# Antibody variants against a bacterial nucleotidyl transferase domain

An aspartate on a β-strand stands out in this site, a negative charge close to phenylalanine and leucine side chains. It belongs to the target, a bacterial polymerase nucleotidyl transferase domain-containing protein, and the binder is an antibody Fv.

Target sequence: MPILTEEQVLSFIKTHKDDFHERYGVHRIGLFGSFARKEQTEASDVDIAIEMEPEKKNIHNFLAFKRHLEKELGRKVDLGIEGALKLEARKFIEKEIVYV

Starting design: VH: EVQLVQSGAEVKKPGASVKVSCKASGYNFTLYWMHWVRQAPGQGLEWIGGIDPYDGITKYRRKFQGRVTMTADTSTSTVYMELSSLRSEDTAVYYCTRDIAMLPGAGYEYWGQGTLVTVSS VL: DVQVTQSPSSLSASVGDRVTITCRSSQSVEDSDGGNYLSWYLHKPGKAPQLLIYGADILDSGVPDRFSGSGSGTDFTLTISSLQPEDFATYYCLQTGDDSDTFGQGTKVEIK

The predicted pose of the binder on its target:
């Protein structure tokens, strides 16, 4: 497969956003890192930040979602909860994150 | 790709200190906790502690409290572990390892190659 | 500190055998909202440990599906449905549910 692109990742997320919300409680999702900068290689992990509904926000749903994304994208996914990041880390990500 | 490359083997005398480095690449260094795990000959894996490279906050196993110091240098994407007052029991392979996600406690997916520290009189 | 005990400490098995290893934590590693802070590792001499399972039952990328995890709270099980030659190793569970991560003492799986 050719190198996975930002557009392919964003299109995938957009297509499945309702399912992600229903199954995992994901209500906000954005792409950052090398994919958002269009600097990714075949070895690059996909960097994703999310917010989850409180009633579904637990370590199992978080990790299961990470693994679900990896299976669908065929790439390792670096997953974080945006609200759990420290303020300065959030500001850094905000400069490049692309929400879907 | 995520890589963790550690400094080379060390031989120390009892009472000395050792400082092991772990240089990270292929990811955003400040978003993930880094941990140190060791294995002494014939023993199991032992967690020593961890550090958040963003602000330098650390957690240490109680038995190492007072002897271990972990630091991070964001300009070089390198974590250091210094162990002081070395004893023969500290002879072990020391690994750095990163959390699988930007949420601590998820598990350790990426590991350095290990650094042998030998403490002998 | 949380104590983590694996059983058995060692076992001998043949290729094709079903292997079951248990892990017991002195405190629950369950999140208040239902997840478990428990992972499983394979370790061979001269190599770094390899993550097999995280969240008690989620198989890591690239790990064969003959590995599976189960359990919750304090009691967990790693199962290898049909042991392969590359599976002879020492296995560790890790609890990460408090401020001090704790490995089990390890289970050595040896060829019979």
């Amino acid at each position: 497969m050719p190198i996975l692109t930002e557009e392919q990742v964003l299109s995938f997320i957009k297509t499945h956003k309702d399912d992600f919300h229903e199954r995992y409680g994901v209500h906000r999702i954005g792409l950052f890192g090398s994919f958002a900068r269009k600097e990714q290689t075949e070895a690059s992990d996909v960097d994703i930040a999310i917010e989850m509904e409180p009633e579904k926000k637990n370590i199992h749903n978080f990790l299961a979602f990470k693994r679900h994304l990896e299976k669908e994208l065929g790439r390792k996914v670096d997953l974080g909860i945006e609200g759990a990041l420290k303020l300065e880390a959030r500001k850094f990500i905000e400069k490049e994150i692309v929400y879907v | 790709e995520v890589q963790l490359v550690q400094s080379g083997a060390e031989v120390k005398k009892p009472g000395a200190s050792v400082k092991v480095s772990c240089k990270a690449s292929g990811y955003n260094f400040t978003l993930y906790w880094m941990h140190w795990v060791r294995q002494a000959p014939g023993q199991g894996l032992e967690w020593i502690g961890g550090i958040d490279p963003y602000d330098g906050i650390t957690k240490y196993r109680r038995k190492f409290q007072g002897r271990v110091t972990m630091t991070a240098d964001t300009s070089t994407s390198t974590v250091y572990m210094e162990l002081s007052s070395l004893r023969s029991e500290d002879t072990a392979v020391y690994y750095c390892t990163r959390d699988i996600a930007m949420l601590p406690g998820a598990g350790y997916e990426y590991w350095g190659q290990g650094t042998l520290v030998t403490v002998s009189s | 500190d949380v104590q983590v005990t694996q059983s058995p400490s060692s076992l001998s098995a043949s290729v094709g055998d079903r292997v079951t290893i248990t892990c017991r934590s002195s405190q629950s590693v369950e999140d208040s909202d239902g997840g478990n802070y428990l992972s499983w590792y394979l370790h061979k001499p001269g190599k770094a440990p390899q993550l097999l399972i995280y969240g008690a039952d989620i198989l890591d990328s690239g790990v064969p599906d003959r590995f599976s995890g189960s359990g919750s709270g304090t009691d967990f099980t790693l199962t290898i449905s049909s042991l392969q030659p590359e599976d002879f190793a020492t296995y560790y569970c890790l609890q990460t549910g408090d401020d001090s991560d704790t490995f089990g003492q390890g289970t050595k799986v040896e060829i019979k």

All structures and binding effects described here come from computation, and none has been measured. Residues are numbered sequentially along each chain, not by an antibody scheme. The starting design is the first running best.

## 1. Light-chain D31Y

With light-chain D31Y, predicted binding is much weaker. In CDR-L1, Asp31 hydrogen-bonds to the backbone of target Ile59, whereas the tyrosine cannot be placed reliably. A bulky ring may fit poorly where a short carboxylate approaches the target backbone.

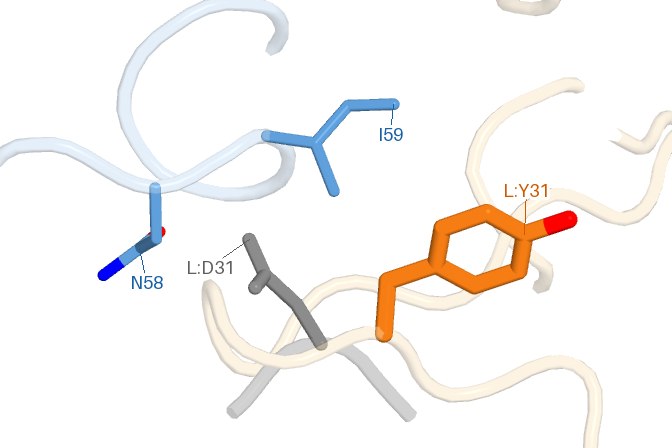
Light-chain D31Y, with the old side chain in gray, the new one in orange, and target Asn58 and Ile59 in blue. In every panel, a dashed line is a polar contact in that particular model; the description keeps to bonds found in a majority of the models.

## 2. Heavy-chain M102A

Heavy-chain M102A sharply decreases predicted affinity. Met102 of CDR-H3 lies against target Phe32, Asp78, Leu79 and Gly80, and its backbone hydrogen-bonds to that of Leu79. The alanine's position is uncertain, but a methyl group probably cannot cover the surface that methionine spans.

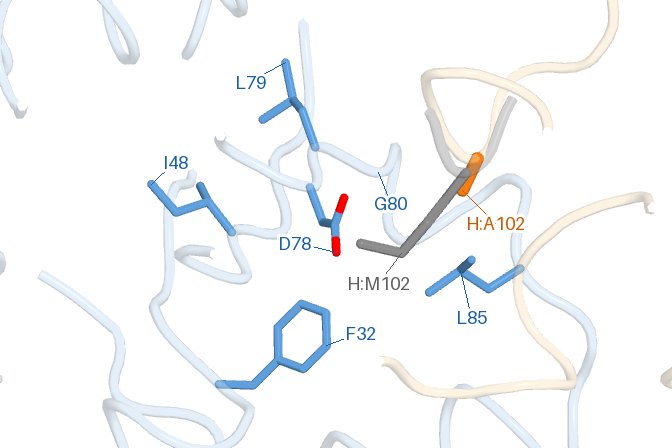
Heavy-chain M102A beside target Phe32, Asp78, Leu79 and Gly80.

## 3. Light-chain G55I

The light-chain G55I variant is expected to be a weaker binder. Gly55 of CDR-L2 only grazes target His60 and Leu63. There may be too little room for a branched side chain, though no dependable model of the isoleucine is available to show this.

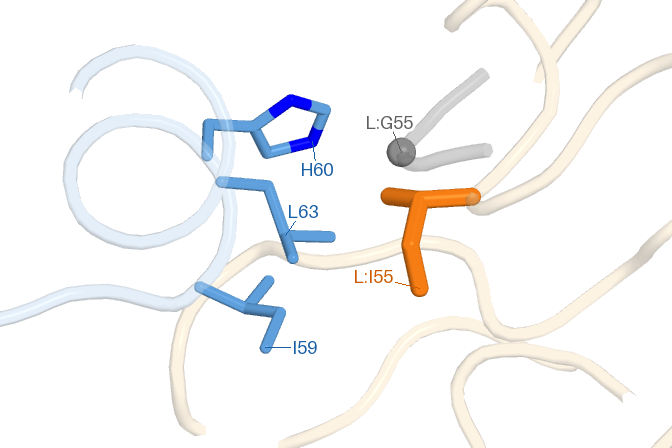
Light-chain G55I near target Ile59, His60 and Leu63.

## 4. Heavy-chain A101M

Predicted binding is far weaker with heavy-chain A101M. Ala101 of CDR-H3 rests against target Phe62, and where the methionine would sit is unclear. The longer side chain plausibly crowds a close fit. The starting design remains the running best.

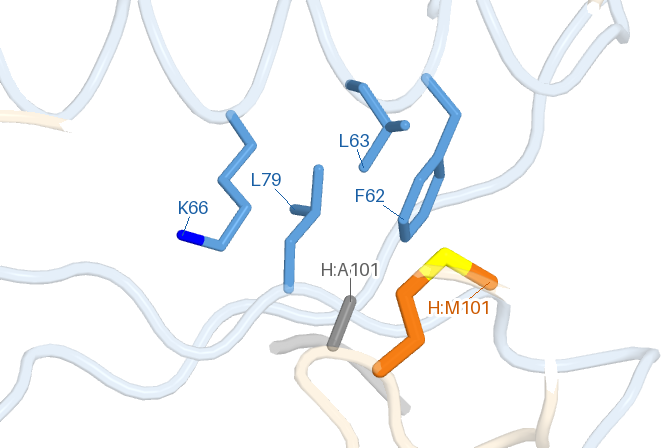
Heavy-chain A101M with target Phe62, Leu63, Lys66 and Leu79.

## 5. Heavy-chain N28Y

Heavy-chain N28Y increases predicted affinity and is carried forward. Asn28 of CDR-H1 scarcely reaches target Phe92. Tyrosine packs against target Phe32, Gly33 and Phe92 and hydrogen-bonds to Arg37 and Glu96. An aromatic ring with a polar tip seems well matched to this patch of phenylalanines and charged residues.

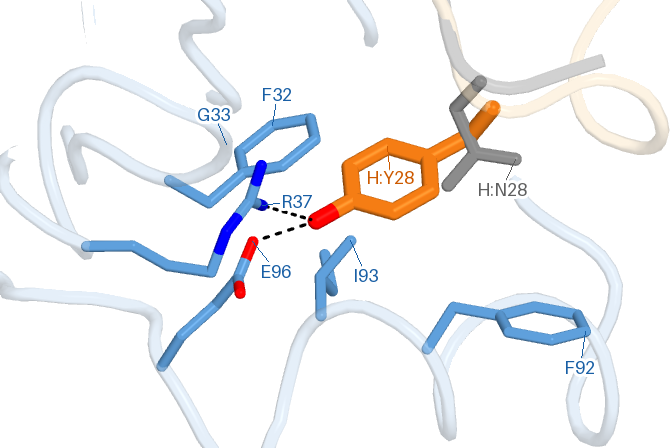
Heavy-chain N28Y among target Phe32, Gly33, Arg37, Phe92 and Glu96.

## 6. Heavy-chain L103W

With heavy-chain L103W, predicted binding is stronger, and this variant becomes the running best. Leu103 of CDR-H3 contacts target Ile59 and Phe62, and tryptophan extends the packing to Asn58 and Ile81.

Heavy-chain Tyr32 stops packing against target Asp78, and light-chain Asp31 loses its hydrogen bond to target Ile59. The broad indole ring apparently more than repays these losses.

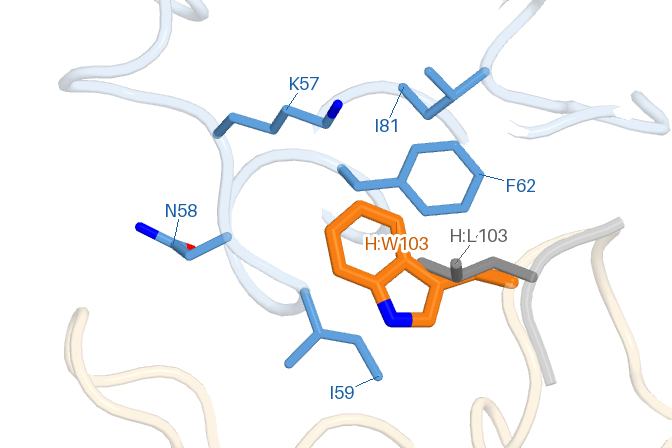
Heavy-chain L103W beside target Asn58, Ile59, Phe62 and Ile81.

## 7. Heavy-chain Y28N

The reversion heavy-chain Y28N decreases predicted affinity. Asparagine holds no lasting contact with the target, so the tyrosine's packing and hydrogen bonds disappear, although heavy-chain Tyr32 again meets target Asp78. Heavy-chain Tyr28 therefore appears to remain useful alongside Trp103, and it stays.

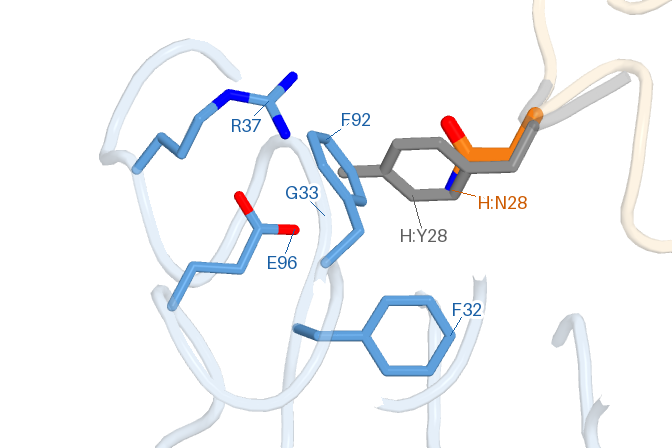
Heavy-chain Y28N with target Phe32, Gly33, Arg37, Phe92 and Glu96.

## 8. Heavy-chain M102A

Made on the current running best, heavy-chain M102A gives weaker predicted binding. Alanine keeps the backbone hydrogen bond to target Leu79 but loses the packing against Phe32, Asp78, Leu79 and Gly80. Heavy-chain Tyr32 regains its packing on target Asp78. Because the backbone bond survives, the cost probably comes from the missing side chain.

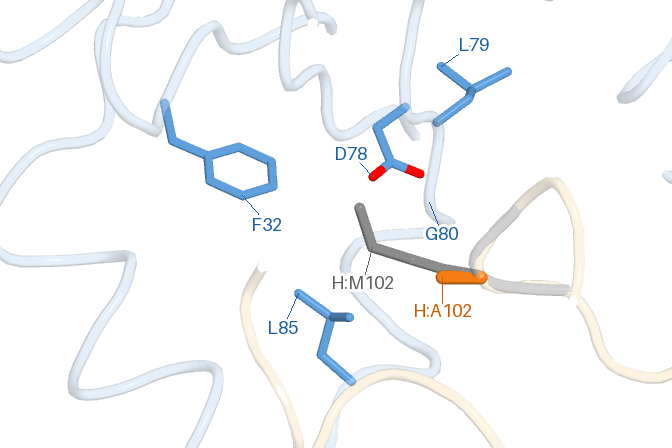
Heavy-chain M102A near target Phe32, Asp78, Leu79, Gly80 and Leu85.

## 9. Heavy-chain D55W

The heavy-chain D55W variant is expected to be a much weaker binder. Asp55 of CDR-H2 forms a salt bridge with target Lys86, whereas tryptophan merely leans on that lysine. Heavy-chain Tyr54 gains a hydrogen bond to target Glu88, but neither new contact seems to replace the charge pair.

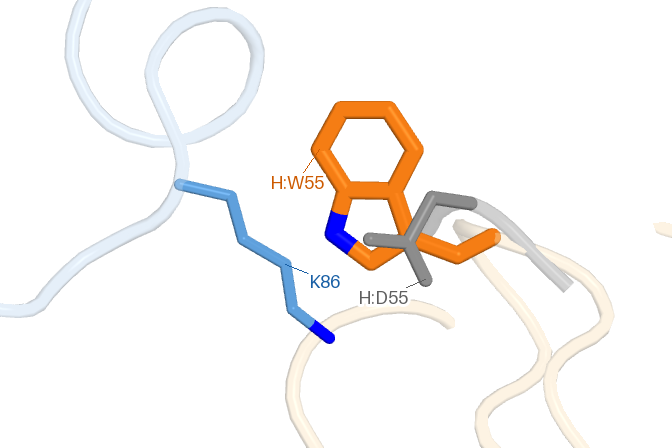
Heavy-chain D55W next to target Lys86.

## 10. Heavy-chain W103M

Predicted affinity decreases steeply with heavy-chain W103M. Methionine still touches target Ile59, Phe62 and Ile81 but loses Asn58, while light-chain Asp31 recovers its bond to the target Ile59 backbone. These modest changes do not explain so large a drop. Perhaps a flexible chain packs less effectively here than a flat, rigid ring.

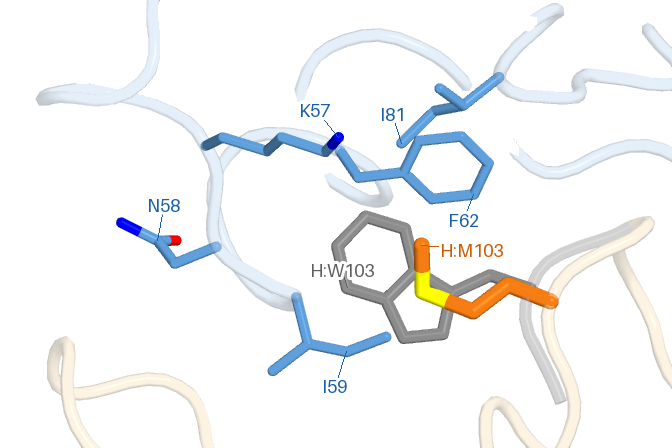
Heavy-chain W103M with target Asn58, Ile59, Phe62 and Ile81.

## 11. Heavy-chain W103G

Heavy-chain W103G makes predicted binding far weaker. Glycine keeps none of the tryptophan's contacts, and heavy-chain Ala101 comes away from target Lys66. Heavy-chain Leu31, Tyr32 and Asp55 gain packing on target Phe32, Asp78 and Lys86, respectively. Those gains presumably count for little against an uncovered hydrophobic patch and a possibly looser loop.

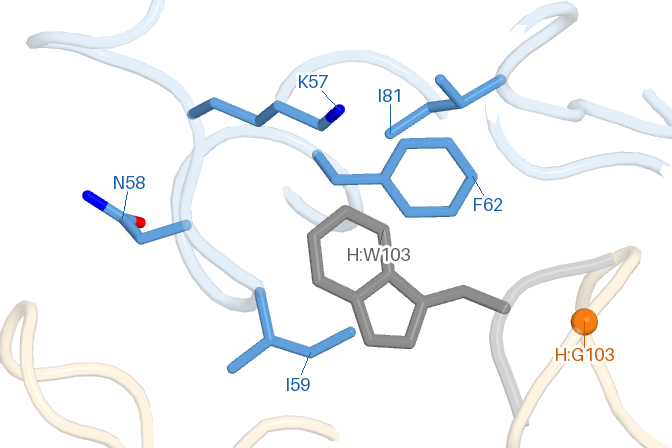
Heavy-chain W103G near target Asn58, Ile59, Phe62 and Ile81.

## 12. Heavy-chain G105K

Heavy-chain G105K leaves predicted affinity about the same and is not kept. Gly105 of CDR-H3 brushes target Ile59, and lysine finds no stable partner on the target.

Elsewhere, heavy-chain Glu109 gains a salt bridge to target Lys66 and packing on Lys76, and heavy-chain Tyr32 packs against target Asp78. Light-chain Asp57 loses its hydrogen bond to target His60. These shifts may roughly cancel.

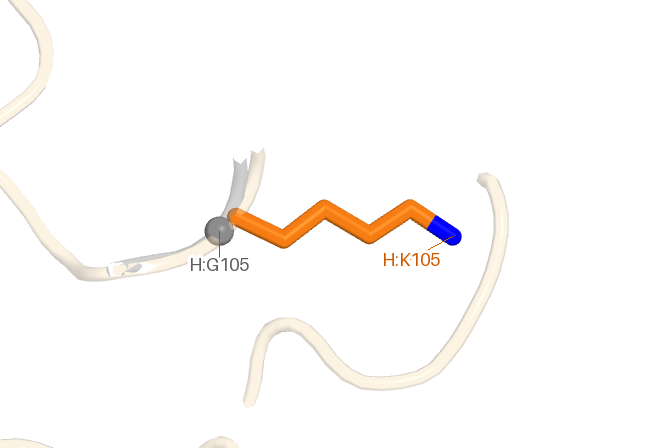
Heavy-chain G105K, with no target residue close enough to be drawn.

## 13. Heavy-chain W103V

Predicted binding is weaker with heavy-chain W103V. Valine reaches only target Phe62, while heavy-chain Tyr32 returns to target Asp78. Reduced coverage is a likely cause. Yet valine costs less than methionine, which touches more of the patch, so contacts alone do not explain the order of these replacements.

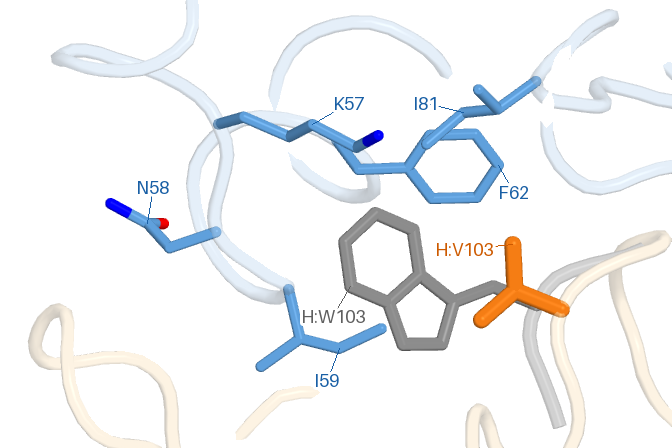
Heavy-chain W103V beside target Asn58, Ile59, Phe62 and Ile81.

## 14. Heavy-chain Y54Q

The heavy-chain Y54Q variant is expected to be a stronger binder and becomes the running best. Tyr54 of CDR-H2 packs against target Lys86 and Glu88 and hydrogen-bonds to the Glu88 backbone. Glutamine keeps the Lys86 contact and bonds to the backbone of target Ala89 instead.

Heavy-chain Leu31, Tyr32 and Asp55 also gain packing on target Phe32, Asp78 and Lys86, respectively. The slimmer side chain may let both loops settle closer.

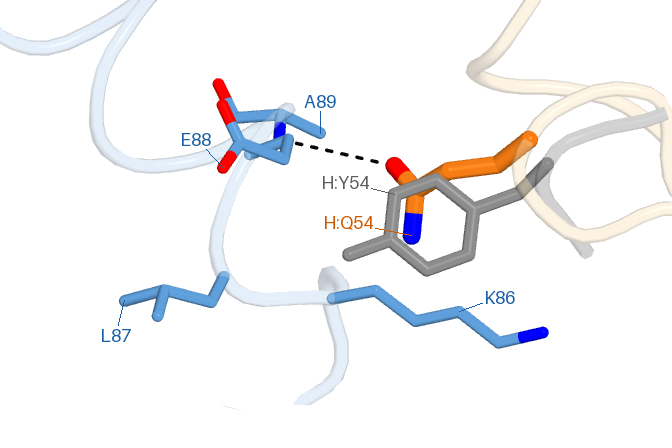
Heavy-chain Y54Q along target Lys86, Leu87, Glu88 and Ala89.

## 15. Light-chain G35N

Light-chain G35N greatly decreases predicted affinity. Gly35 of CDR-L1 makes only glancing contact with target Ile59 and His60. Asparagine hydrogen-bonds to both their backbones and packs against target Asn58 and Ile59, but heavy-chain Leu31, Tyr32 and Asp55 lose their newly gained packing.

The local contacts would suggest an improvement. Possibly the added side chain strains the loop or tilts the antibody at the heavy chain's expense.

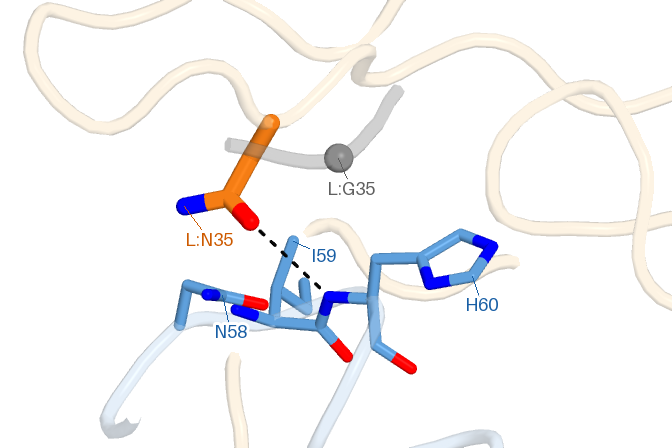
Light-chain G35N with target Asn58, Ile59 and His60.

## 16. Light-chain S61T

Predicted binding is essentially unchanged by light-chain S61T, so serine stays. Ser61 of CDR-L2 skims target Arg67, Glu70 and Lys76, while threonine hydrogen-bonds to Arg67 and Glu70. Light-chain Gly34 gains a backbone bond with target Ile59, and heavy-chain Ala106 loses its packing on target Leu63. The new hydrogen bonds may do little more than replace bonds to water.

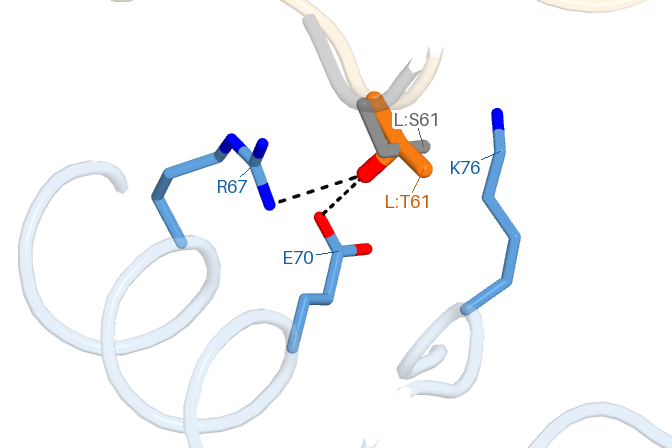
Light-chain S61T near target Arg67, Glu70 and Lys76.

## 17. Heavy-chain Y32F

Predicted affinity increases with heavy-chain Y32F, which joins the running best. Tyr32 of CDR-H1 both packs against and hydrogen-bonds to target Asp78, the strand aspartate. Phenylalanine retains only the packing, and heavy-chain Glu1 gains a backbone hydrogen bond with target Ala43.

The hydroxyl may be dispensable because heavy-chain Arg98 already pairs with that aspartate, though the contacts do not fully explain the gain.

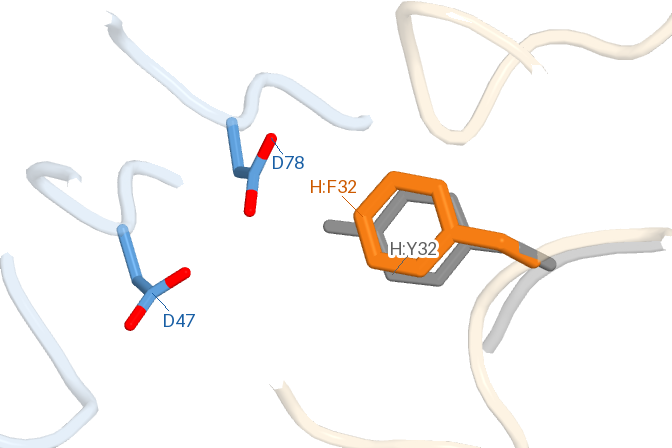
Heavy-chain Y32F beside target Asp47 and Asp78.

## 18. Heavy-chain I100Y

With heavy-chain I100Y, predicted binding is weaker, and the running best stands. Ile100 of CDR-H3 rests on target Lys66, and tyrosine adds Phe62 and Leu79. Heavy-chain Trp103 also reaches target Lys57, while heavy-chain Glu109 pairs with target Lys66 but nears the like-charged Glu70.

Meanwhile, heavy-chain Ala101 loses target Phe62 and Lys66, and heavy-chain Met102 loses target Phe32. The larger ring seems to gain its contacts by displacing its neighbours.

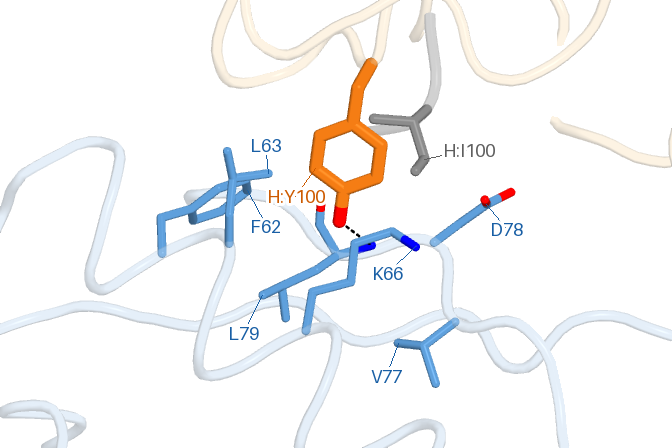
Heavy-chain I100Y among target Phe62, Leu63, Lys66 and Leu79.

## The best design and what the target favors

The overall best carries heavy-chain N28Y+Y32F+Y54Q+L103W with an unchanged light chain. Its predicted binding is much stronger than that of the starting design, and its interface is modelled with confidence.

Final design: VH: EVQLVQSGAEVKKPGASVKVSCKASGYYFTLFWMHWVRQAPGQGLEWIGGIDPQDGITKYRRKFQGRVTMTADTSTSTVYMELSSLRSEDTAVYYCTRDIAMWPGAGYEYWGQGTLVTVSS VL: DVQVTQSPSSLSASVGDRVTITCRSSQSVEDSDGGNYLSWYLHKPGKAPQLLIYGADILDSGVPDRFSGSGSGTDFTLTISSLQPEDFATYYCLQTGDDSDTFGQGTKVEIK

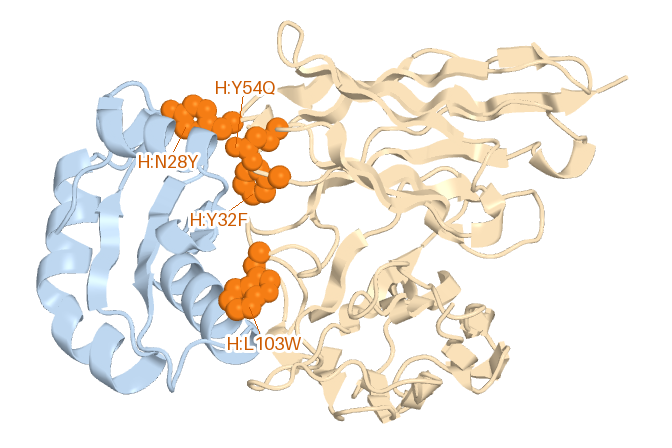
The whole final complex, with the target in pale blue, the binder in pale orange, and side chains that differ from the start as orange spheres.

The predictions favor an interface built on hydrophobic residues in heavy-chain CDR-H3. Position 103 does best with tryptophan over target Ile59, Phe62 and Ile81, and heavy-chain position 102 with a long methionine along the target's Asp78 to Gly80 strand. Beside them, heavy-chain Ile100 and Ala101 are preferred to the larger residues tried.

Around this core, the models favor a heavy-chain tyrosine at 28 for both packing and hydrogen bonds, and phenylalanine at 32 against target Asp78. In heavy-chain CDR-H2, they prefer glutamine at 54 to reach the target backbone and aspartate at 55 to pair with target Lys86.

The predictions argue against shrinking the hydrophobic anchors, trading that salt bridge for bulk, or enlarging light-chain Asp31, Gly35 and Gly55 near the target's Ile59 to Leu63 stretch. They favor added contacts when the rest of the interface stays largely in place.